# Reviewing nanobody substitutions against a Myxococcota peptidyl-prolyl isomerase

The chemical problem at this site is a mixed surface. Acidic side chains and exposed loop backbone lie among methionines, leucines and aromatic rings, so a binder has to cover nonpolar patches without stranding polar groups that would otherwise bond to water. The target is a peptidyl-prolyl cis-trans isomerase from Myxococcota, possibly a single domain of the protein. Every structure and binding effect described here is predicted by computer, with none measured.

Target sequence: METVQPNAFVTVEYTLKDDEGELLDASDPTMGGAPIEYVHGYGMLVPGLELGLLGLRAGDTKEIEVSSEDGFGERDEELVMLVDREDFPAEVHVGDEFVAESSEGEEAVMHVLEVREDGVVVDANHPLAGERLHYSVTVKSIRAATQEEIEKAAADLNEAEEEVNPDPVPQELVTLGRKEPADKKDLN

Starting nanobody: QVQLQESGGGLVQAGGSLRLSCAASERTFSRYTMGWFRQAPGREREFLAQIDWFGGKTYYAESVKDRTTISRDNAKNTVYLEMNNLNADDTGIYFCAAAPYLAGFGARLYQYWGQGTQVTVSS

Co-folded model of the target and the binder:
Amino acid sequence: METVQPNAFVTVEYTLKDDEGELLDASDPTMGGAPIEYVHGYGMLVPGLELGLLGLRAGDTKEIEVSSEDGFGERDEELVMLVDREDFPAEVHVGDEFVAESSEGEEAVMHVLEVREDGVVVDANHPLAGERLHYSVTVKSIRAATQEEIEKAAADLNEAEEEVNPDPVPQELVTLGRKEPADKKDLN
Amino acid sequence: QVQLQESGGGLVQAGGSLRLSCAASERTFSRYTMGWFRQAPGREREFLAQIDWFGGKTYYAESVKDRTTISRDNAKNTVYLEMNNLNADDTGIYFCAAAPYLAGFGARLYQYWGQGTQVTVSS
Repeated sequence: METVQPNAFVTVEYTLKDDEGELLDASDPTMGGAPIEYVHGYGMLVPGLELGLLGLRAGDTKEIEVSSEDGFGERDEELVMLVDREDFPAEVHVGDEFVAESSEGEEAVMHVLEVREDGVVVDANHPLAGERLHYSVTVKSIRAATQEEIEKAAADLNEAEEEVNPDPVPQELVTLGRKEPADKKDLN
Repeated sequence: QVQLQESGGGLVQAGGSLRLSCAASERTFSRYTMGWFRQAPGREREFLAQIDWFGGKTYYAESVKDRTTISRDNAKNTVYLEMNNLNADDTGIYFCAAAPYLAGFGARLYQYWGQGTQVTVSS
């Protein structure tokens, strides 16, 4: 099997940068990484990366830009909310992460965007939502995937499709941002 | 919806070991890459270990690889972190995380996070 194509088992080395050229991740072991190993055609990679690898040969190097649509998705402005300052620790800084819990016990990670006198602006979007990703890839090896590898990839894809994720934070996960002083009739 | 719950934190003596568990919802575990991170106060989250869903390949930060083991038990939908020879610098909040893609290893590439479990190392 000479090219990256469906049912190829592919090994790829990479670096990942943002639009400012900041290194976000790399396959270099000193960064805690390793080459990515996957079966092509089963949605194992970020979609834009998997598409960009199609047709490459072992030894090929390519710069692959992944749009936000083909990456981690677009930002959802409804996931940016103001939460009462009193619901946060005394020290809260931009970039801090908090876990918010809904009345139903669901949890979501929030990032602090702004600290104001009347509250804290938080963001439940994926950190890379809306970002364009810049991969520099080198294909290290290509082989035909074994039947067992194909069957596992197909079975696992079916499970992932059942878990196709809605927005990661229901609007009620942060009930604190909806509370108002005593004169309002809150649903929770 | 992916839900992650860490357990096993608490007070540990210097030179001791920790063993953390992360329970995941059944629907997501078999298709997600799982990772462990930690965060000391005032610092960024630090990558510790990752285990891929495909083939179970493991990866470790160089700073901890000699004393750290990540493992998964698919029958229990649980990922584990074991770390030996603890010292005060290991104090922090330990997070389990999940990613639906093999996009890389950085914290920004993980989509779902547990709430974390506190580990405190005393002398």

Residues are numbered sequentially along each chain, without an antibody numbering scheme. Each candidate makes one substitution in the nanobody and is compared with the incumbent, the best design so far. The first incumbent is the starting nanobody, which has no reliably predicted position on the target.

## Arg31 to Ser

Changing Arg31 to Ser in CDR1 leaves the modelled interaction about the same. A long, positive side chain becomes a short hydroxyl, but neither version docks convincingly, so there are no dependable contacts to compare. The starting design remains the incumbent.

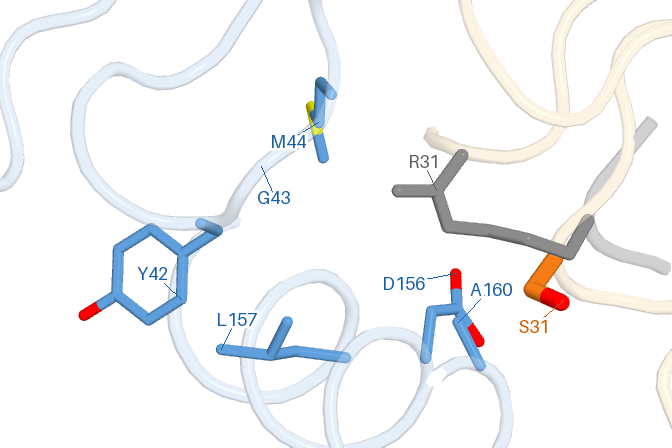
Arg31 to Ser, with the old side chain in gray, the new one in orange and target residues, including Tyr42, Met44 and Asp156, in blue. The close-ups each come from a single predicted structure, whose polar contacts are dashed; a bond that most other predictions lack is treated as absent in the text.

## Arg108 to Tyr

With Arg108 to Tyr in CDR3, the modelled interaction gets weaker. Giving up a positive charge could be costly against an acidic target, but placement is uncertain before and after, so this is only a guess. The substitution is dropped.

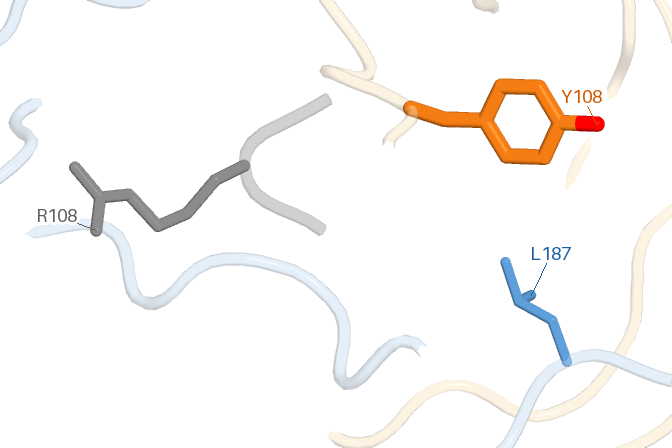
Arg108 to Tyr beside target Leu187, with the old binder superposed on the new pose.

## Arg27 to Trp

Arg27 to Trp, in CDR1, makes no appreciable difference to the modelled interaction. The large indole offers nonpolar surface in exchange for charge, yet the nanobody still lacks a defined position. Arg27 stays.

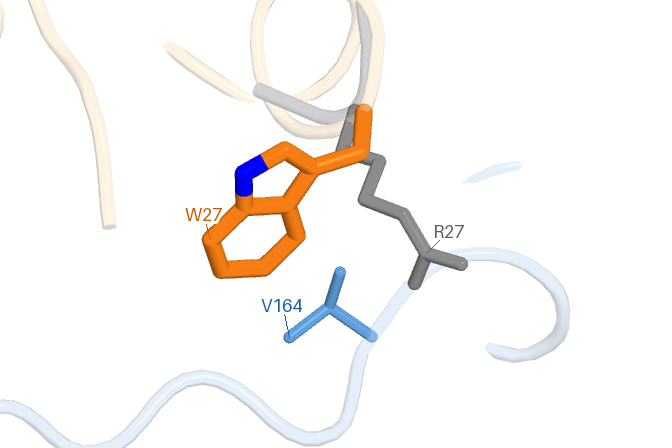
Arg27 to Trp near target Val164, with the old binder overlaid on the new pose.

## Leu109 to Asp

The CDR3 substitution Leu109 to Asp weakens the modelled interaction. A carboxylate is expensive to bury and may be repelled by the target's acids, although neither structure is reliable enough to confirm this. Leucine is kept.

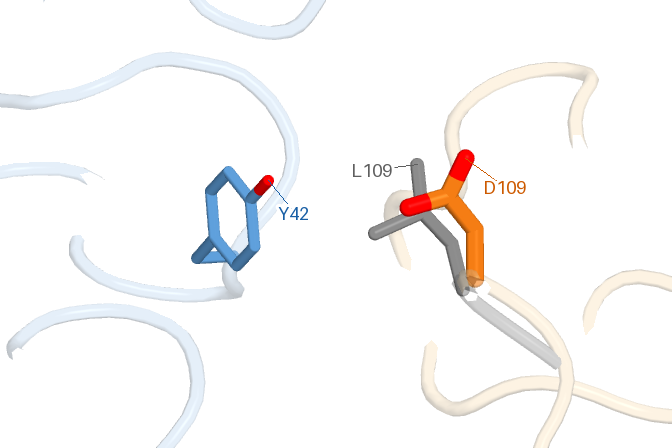
Leu109 to Asp near target Tyr42, with the old binder superposed on the new pose.

## Tyr110 to Gly

When the next CDR3 residue changes, Tyr110 to Gly, the modelled interaction gets weaker. Removing the ring and freeing the backbone might loosen the loop, but no trustworthy contacts support an explanation. The incumbent is unchanged.

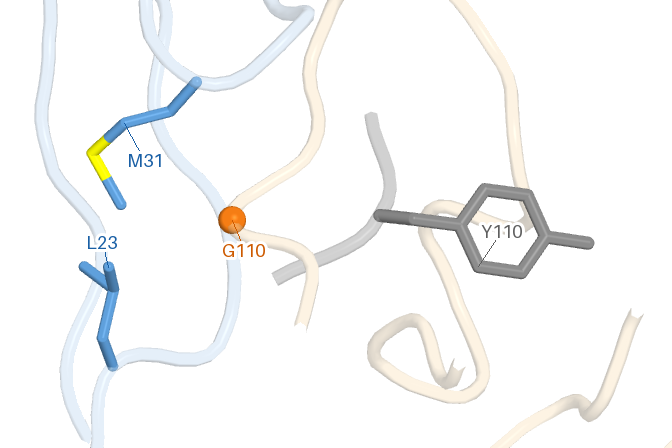
Tyr110 to Gly with target Leu23 and Met31, the old binder overlaid on the new pose.

## Arg108 to Phe

Arg108 to Phe gives a weaker modelled interaction, again without a settled binding mode. Both aromatic replacements at this CDR3 position fall short, which suggests that the problem is losing arginine or adding a ring, rather than tyrosine's hydroxyl. Arg108 is retained.

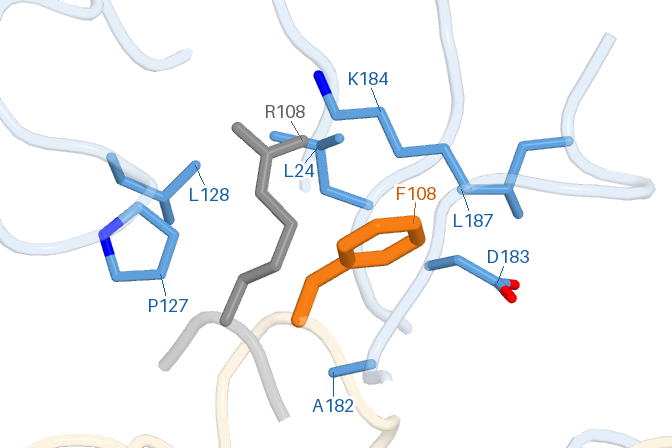
Arg108 to Phe, with target residues including Leu24, Pro127 and Leu128.

## Arg31 to His

After Arg31 to His, the modelled interaction is essentially unchanged. The shorter, mostly neutral imidazole does no more than serine to locate the nanobody on the target. The starting design carries on.

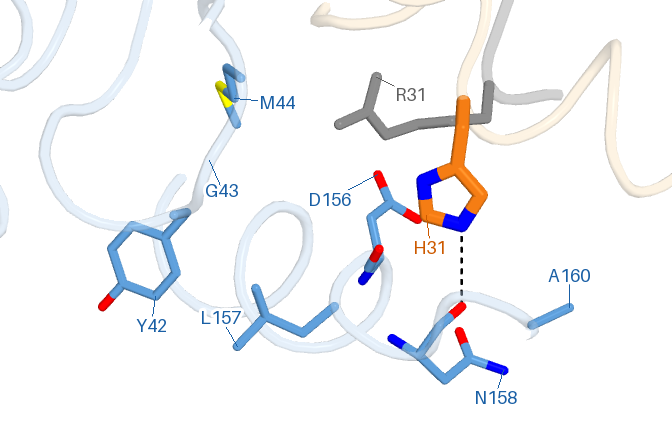
Arg31 to His, with target residues including Tyr42, Met44 and Asp156.

## Trp53 to Glu

In CDR2, Trp53 to Glu leaves the modelled interaction roughly level. Exchanging a large ring for an acid is drastic, but with both designs poorly placed, the result says little about what this position would need in a formed interface. Trp53 stays.

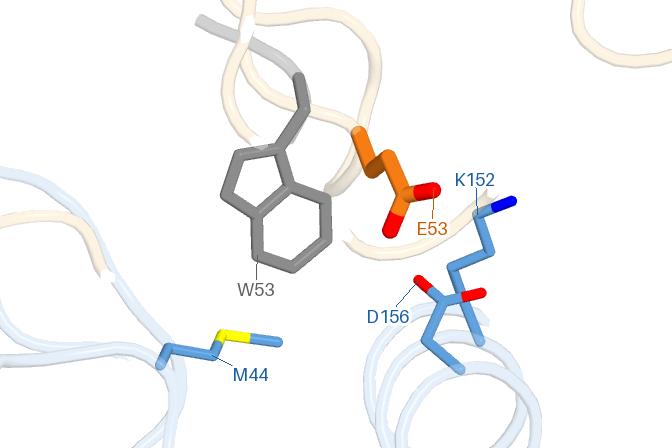
Trp53 to Glu beside target Met44, Lys152 and Asp156.

## Phe105 to Ile

Phe105 to Ile, in CDR3, makes the modelled interaction much stronger. The complex now has a well-defined arrangement, in which Ile105 lies against target Met31 and Gly32 while its backbone hydrogen-bonds to target Asp25.

Phenylalanine has the same backbone groups, so the difference presumably comes from side-chain shape. The smaller, branched isoleucine may fit this loop surface better, or favor a CDR3 conformation that presents the backbone to Asp25. There are no reliable earlier contacts to distinguish these ideas. This candidate becomes the incumbent.

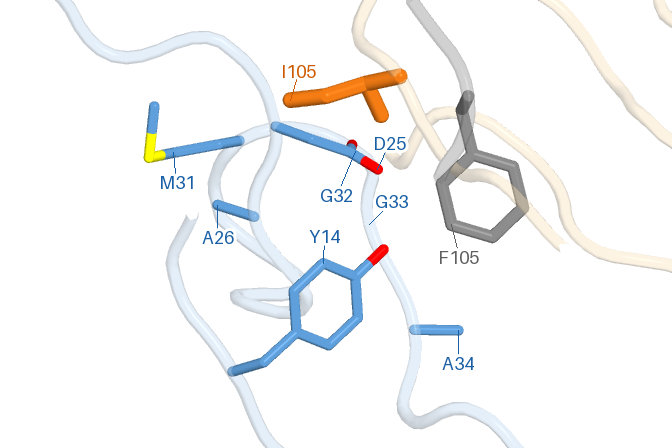
Phe105 to Ile, with target residues including Asp25, Met31 and Gly32.

## Tyr101 to Asn

Making the CDR3 change Tyr101 to Asn leaves the modelled interaction far weaker. In the incumbent, the tyrosine rests on a hydrophobic patch formed by target Met44, Leu45, Val46, Pro47 and Phe72. With asparagine, the nanobody no longer has a dependable position.

A short, polar amide cannot cover that patch, and the ring probably serves as an anchor for the whole interface. The incumbent keeps Tyr101.

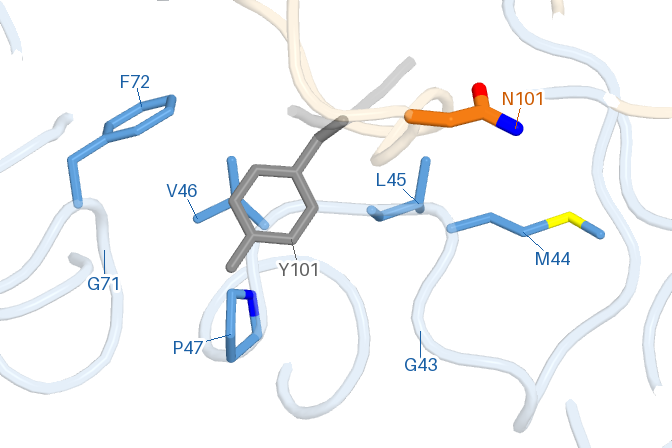
Tyr101 to Asn with target Met44, Leu45, Val46, Pro47 and Phe72, the variant superposed on the earlier design's pose.

## Trp53 to Leu

Trp53 to Leu has little net effect on the modelled interaction. Tryptophan touches target Met44 and Asp156, whereas leucine keeps only the Met44 contact. The nanobody also shifts, bringing its Thr28 against target Glu163.

A smaller hydrophobic group seems adequate beside the methionine, though the new contact elsewhere may offset a loss. The substitution is not carried forward.

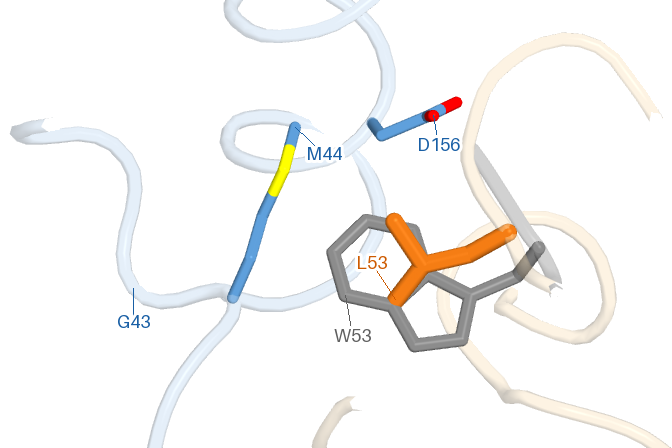
Trp53 to Leu beside target Gly43, Met44 and Asp156.

## Leu102 to Met

The modelled interaction gets stronger with Leu102 to Met in CDR3. Both side chains sit against target Ile36, Met44 and Leu45, and both versions form a main-chain hydrogen bond with the backbone of Met44.

Because the partners are the same, the contacts alone do not explain the gain. Methionine's flexible, unbranched chain may settle more closely among these nonpolar groups. Met102 joins Ile105 in the new incumbent.

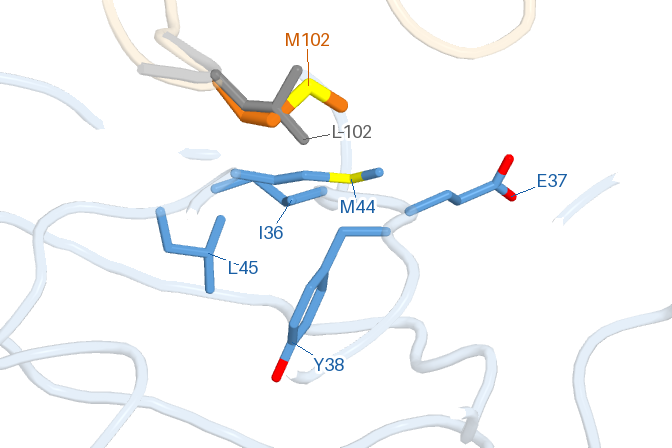
Leu102 to Met, with target residues including Ile36, Met44 and Leu45.

## Trp53 to Lys

Trp53 to Lys weakens the modelled interaction. Where tryptophan lies against target Met44 and Asp156, lysine only grazes Gly43, Met44, Lys152 and Asp156. It forms no salt bridge with the aspartate, and the nearby target lysine may discourage another positive charge.

Together with the neutral leucine result, this suggests that nonpolar contact with Met44 is useful once the nanobody is seated. Glutamate's lack of effect came in a poorly placed design and does not test that idea. Trp53 remains.

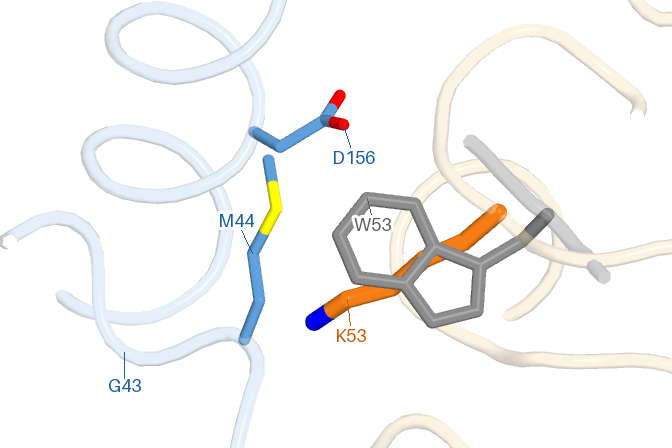
Trp53 to Lys beside target Gly43, Met44 and Asp156.

## Tyr59 to Asn

With Tyr59 to Asn in CDR2, the modelled interaction becomes much stronger. Tyrosine contacts target Ala34 and hydrogen-bonds to the backbone of Pro35. Asparagine instead bonds to the backbone of target Gly32 and fits against Gly33 and Ala34.

Other contacts change too. Nanobody Lys57 takes up the hydrogen bond to the Pro35 backbone, and nanobody Leu109 gains contact with target Leu24 and Leu128, while Trp53 loses its contact with Asp156. A compact amide plausibly suits this glycine-rich target loop, which offers mainly backbone, and may let neighboring parts of the binder seat better. Asn59 is carried forward in the new incumbent.

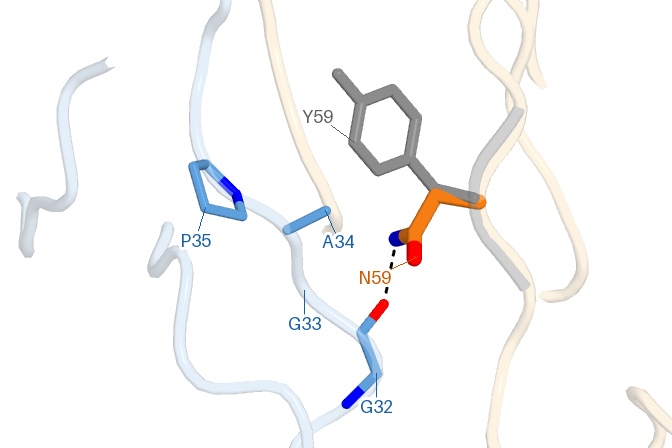
Tyr59 to Asn beside target Gly32, Gly33, Ala34 and Pro35.

## Arg31 to Phe

For Arg31 to Phe, the modelled interaction stays about as strong. Arginine hydrogen-bonds to the backbone of target Tyr42 and Gly43 and lies against Asp156 and Ala160. Phenylalanine gives up those bonds and contacts Gly43, Asp156, Leu157 and Ala160. The binder shifts, and its Leu109 loses touch with target Leu24.

Added nonpolar contact appears to balance the losses. Serine and histidine also make little difference, albeit in the poorly placed starting design, so this position looks tolerant. The incumbent stands.

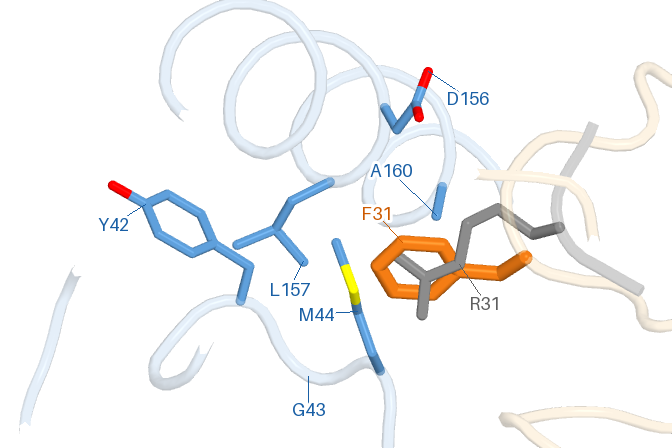
Arg31 to Phe, with target residues including Tyr42, Gly43, Asp156, Leu157 and Ala160.

## Gly104 to Gln

Gly104 to Gln, in CDR3, leaves the modelled interaction much as it is. The backbone hydrogen bond to target Asp25 survives, and the new side chain touches target Ala26, Ser27, Ala34 and Ile36 while bonding to the backbone of Ala34.

The nanobody moves, however: its Met102 gains contact with target Tyr38, and its Arg108 loses a salt bridge to target Asp18. These effects may cancel, illustrating that more local contact need not improve the whole interface. Gly104 is kept.

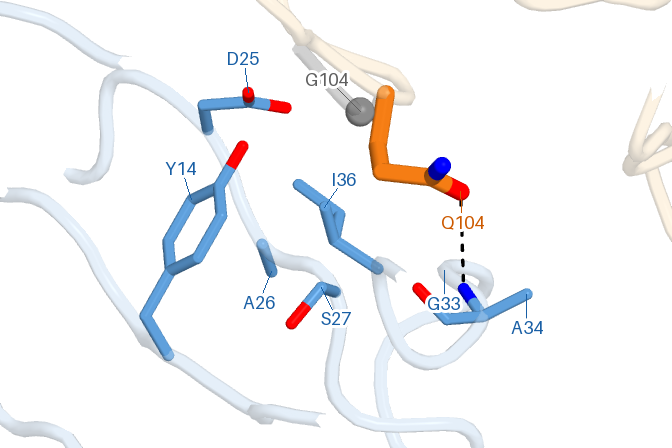
Gly104 to Gln, with target residues including Asp25, Ala26, Ser27, Ala34 and Ile36.

## The resulting design

The best design combines Phe105 to Ile, Leu102 to Met and Tyr59 to Asn. Its modelled interaction is far stronger than that of the starting nanobody, and its interface is predicted with confidence.

Final nanobody: QVQLQESGGGLVQAGGSLRLSCAASERTFSRYTMGWFRQAPGREREFLAQIDWFGGKTNYAESVKDRTTISRDNAKNTVYLEMNNLNADDTGIYFCAAAPYMAGIGARLYQYWGQGTQVTVSS

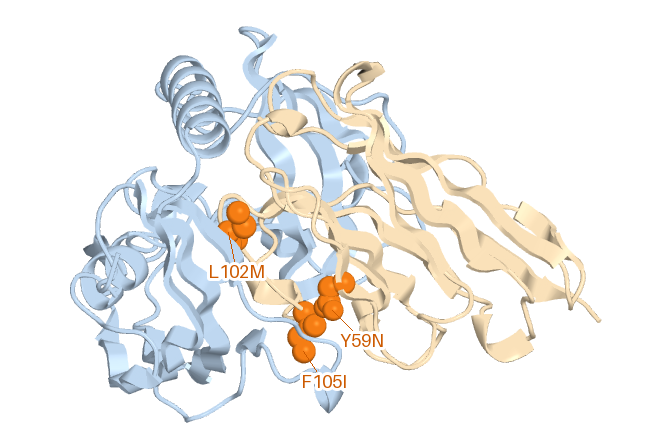
The final complex, with the target in pale blue, the binder in pale orange and side chains that differ from the start as orange spheres.

## What the predictions favor at this site

The predictions favor a hydrophobic core supplied largely by CDR3. Binder position 101 appears to need a large side chain such as tyrosine over target Met44 through Pro47 and Phe72. At 102, methionine is preferred to leucine against target Ile36, Met44 and Leu45. Binder Leu109 covers target Leu16, Leu24, Phe72 and Leu128. From CDR2, Trp53 and Phe54 also contact target Met44, with leucine tolerated at 53 and position 54 untested.

Along the target loop from Met31 to Pro35, the favored side chains are compact: isoleucine at binder position 105 and asparagine at 59, each in place of an aromatic ring. The backbone of binder residues 104 to 106 hydrogen-bonds to target Asp25, an arrangement worth preserving.

Around this core, binder Arg108, Lys57 and Arg27 form salt bridges with target Asp18, Glu37 and Glu162, respectively, and binder Ser30 hydrogen-bonds to target Glu159. Their individual contributions are not established. Binder position 31 accepts varied chemistry, and 104 accommodates glutamine without a net gain.

The predictions argue against a small polar residue at 101, lysine at 53, and restoring the rings at 59 or 105. They also disfavor aromatics at 108, aspartate at 109 and glycine at 110, although that evidence comes only from designs whose placement is uncertain.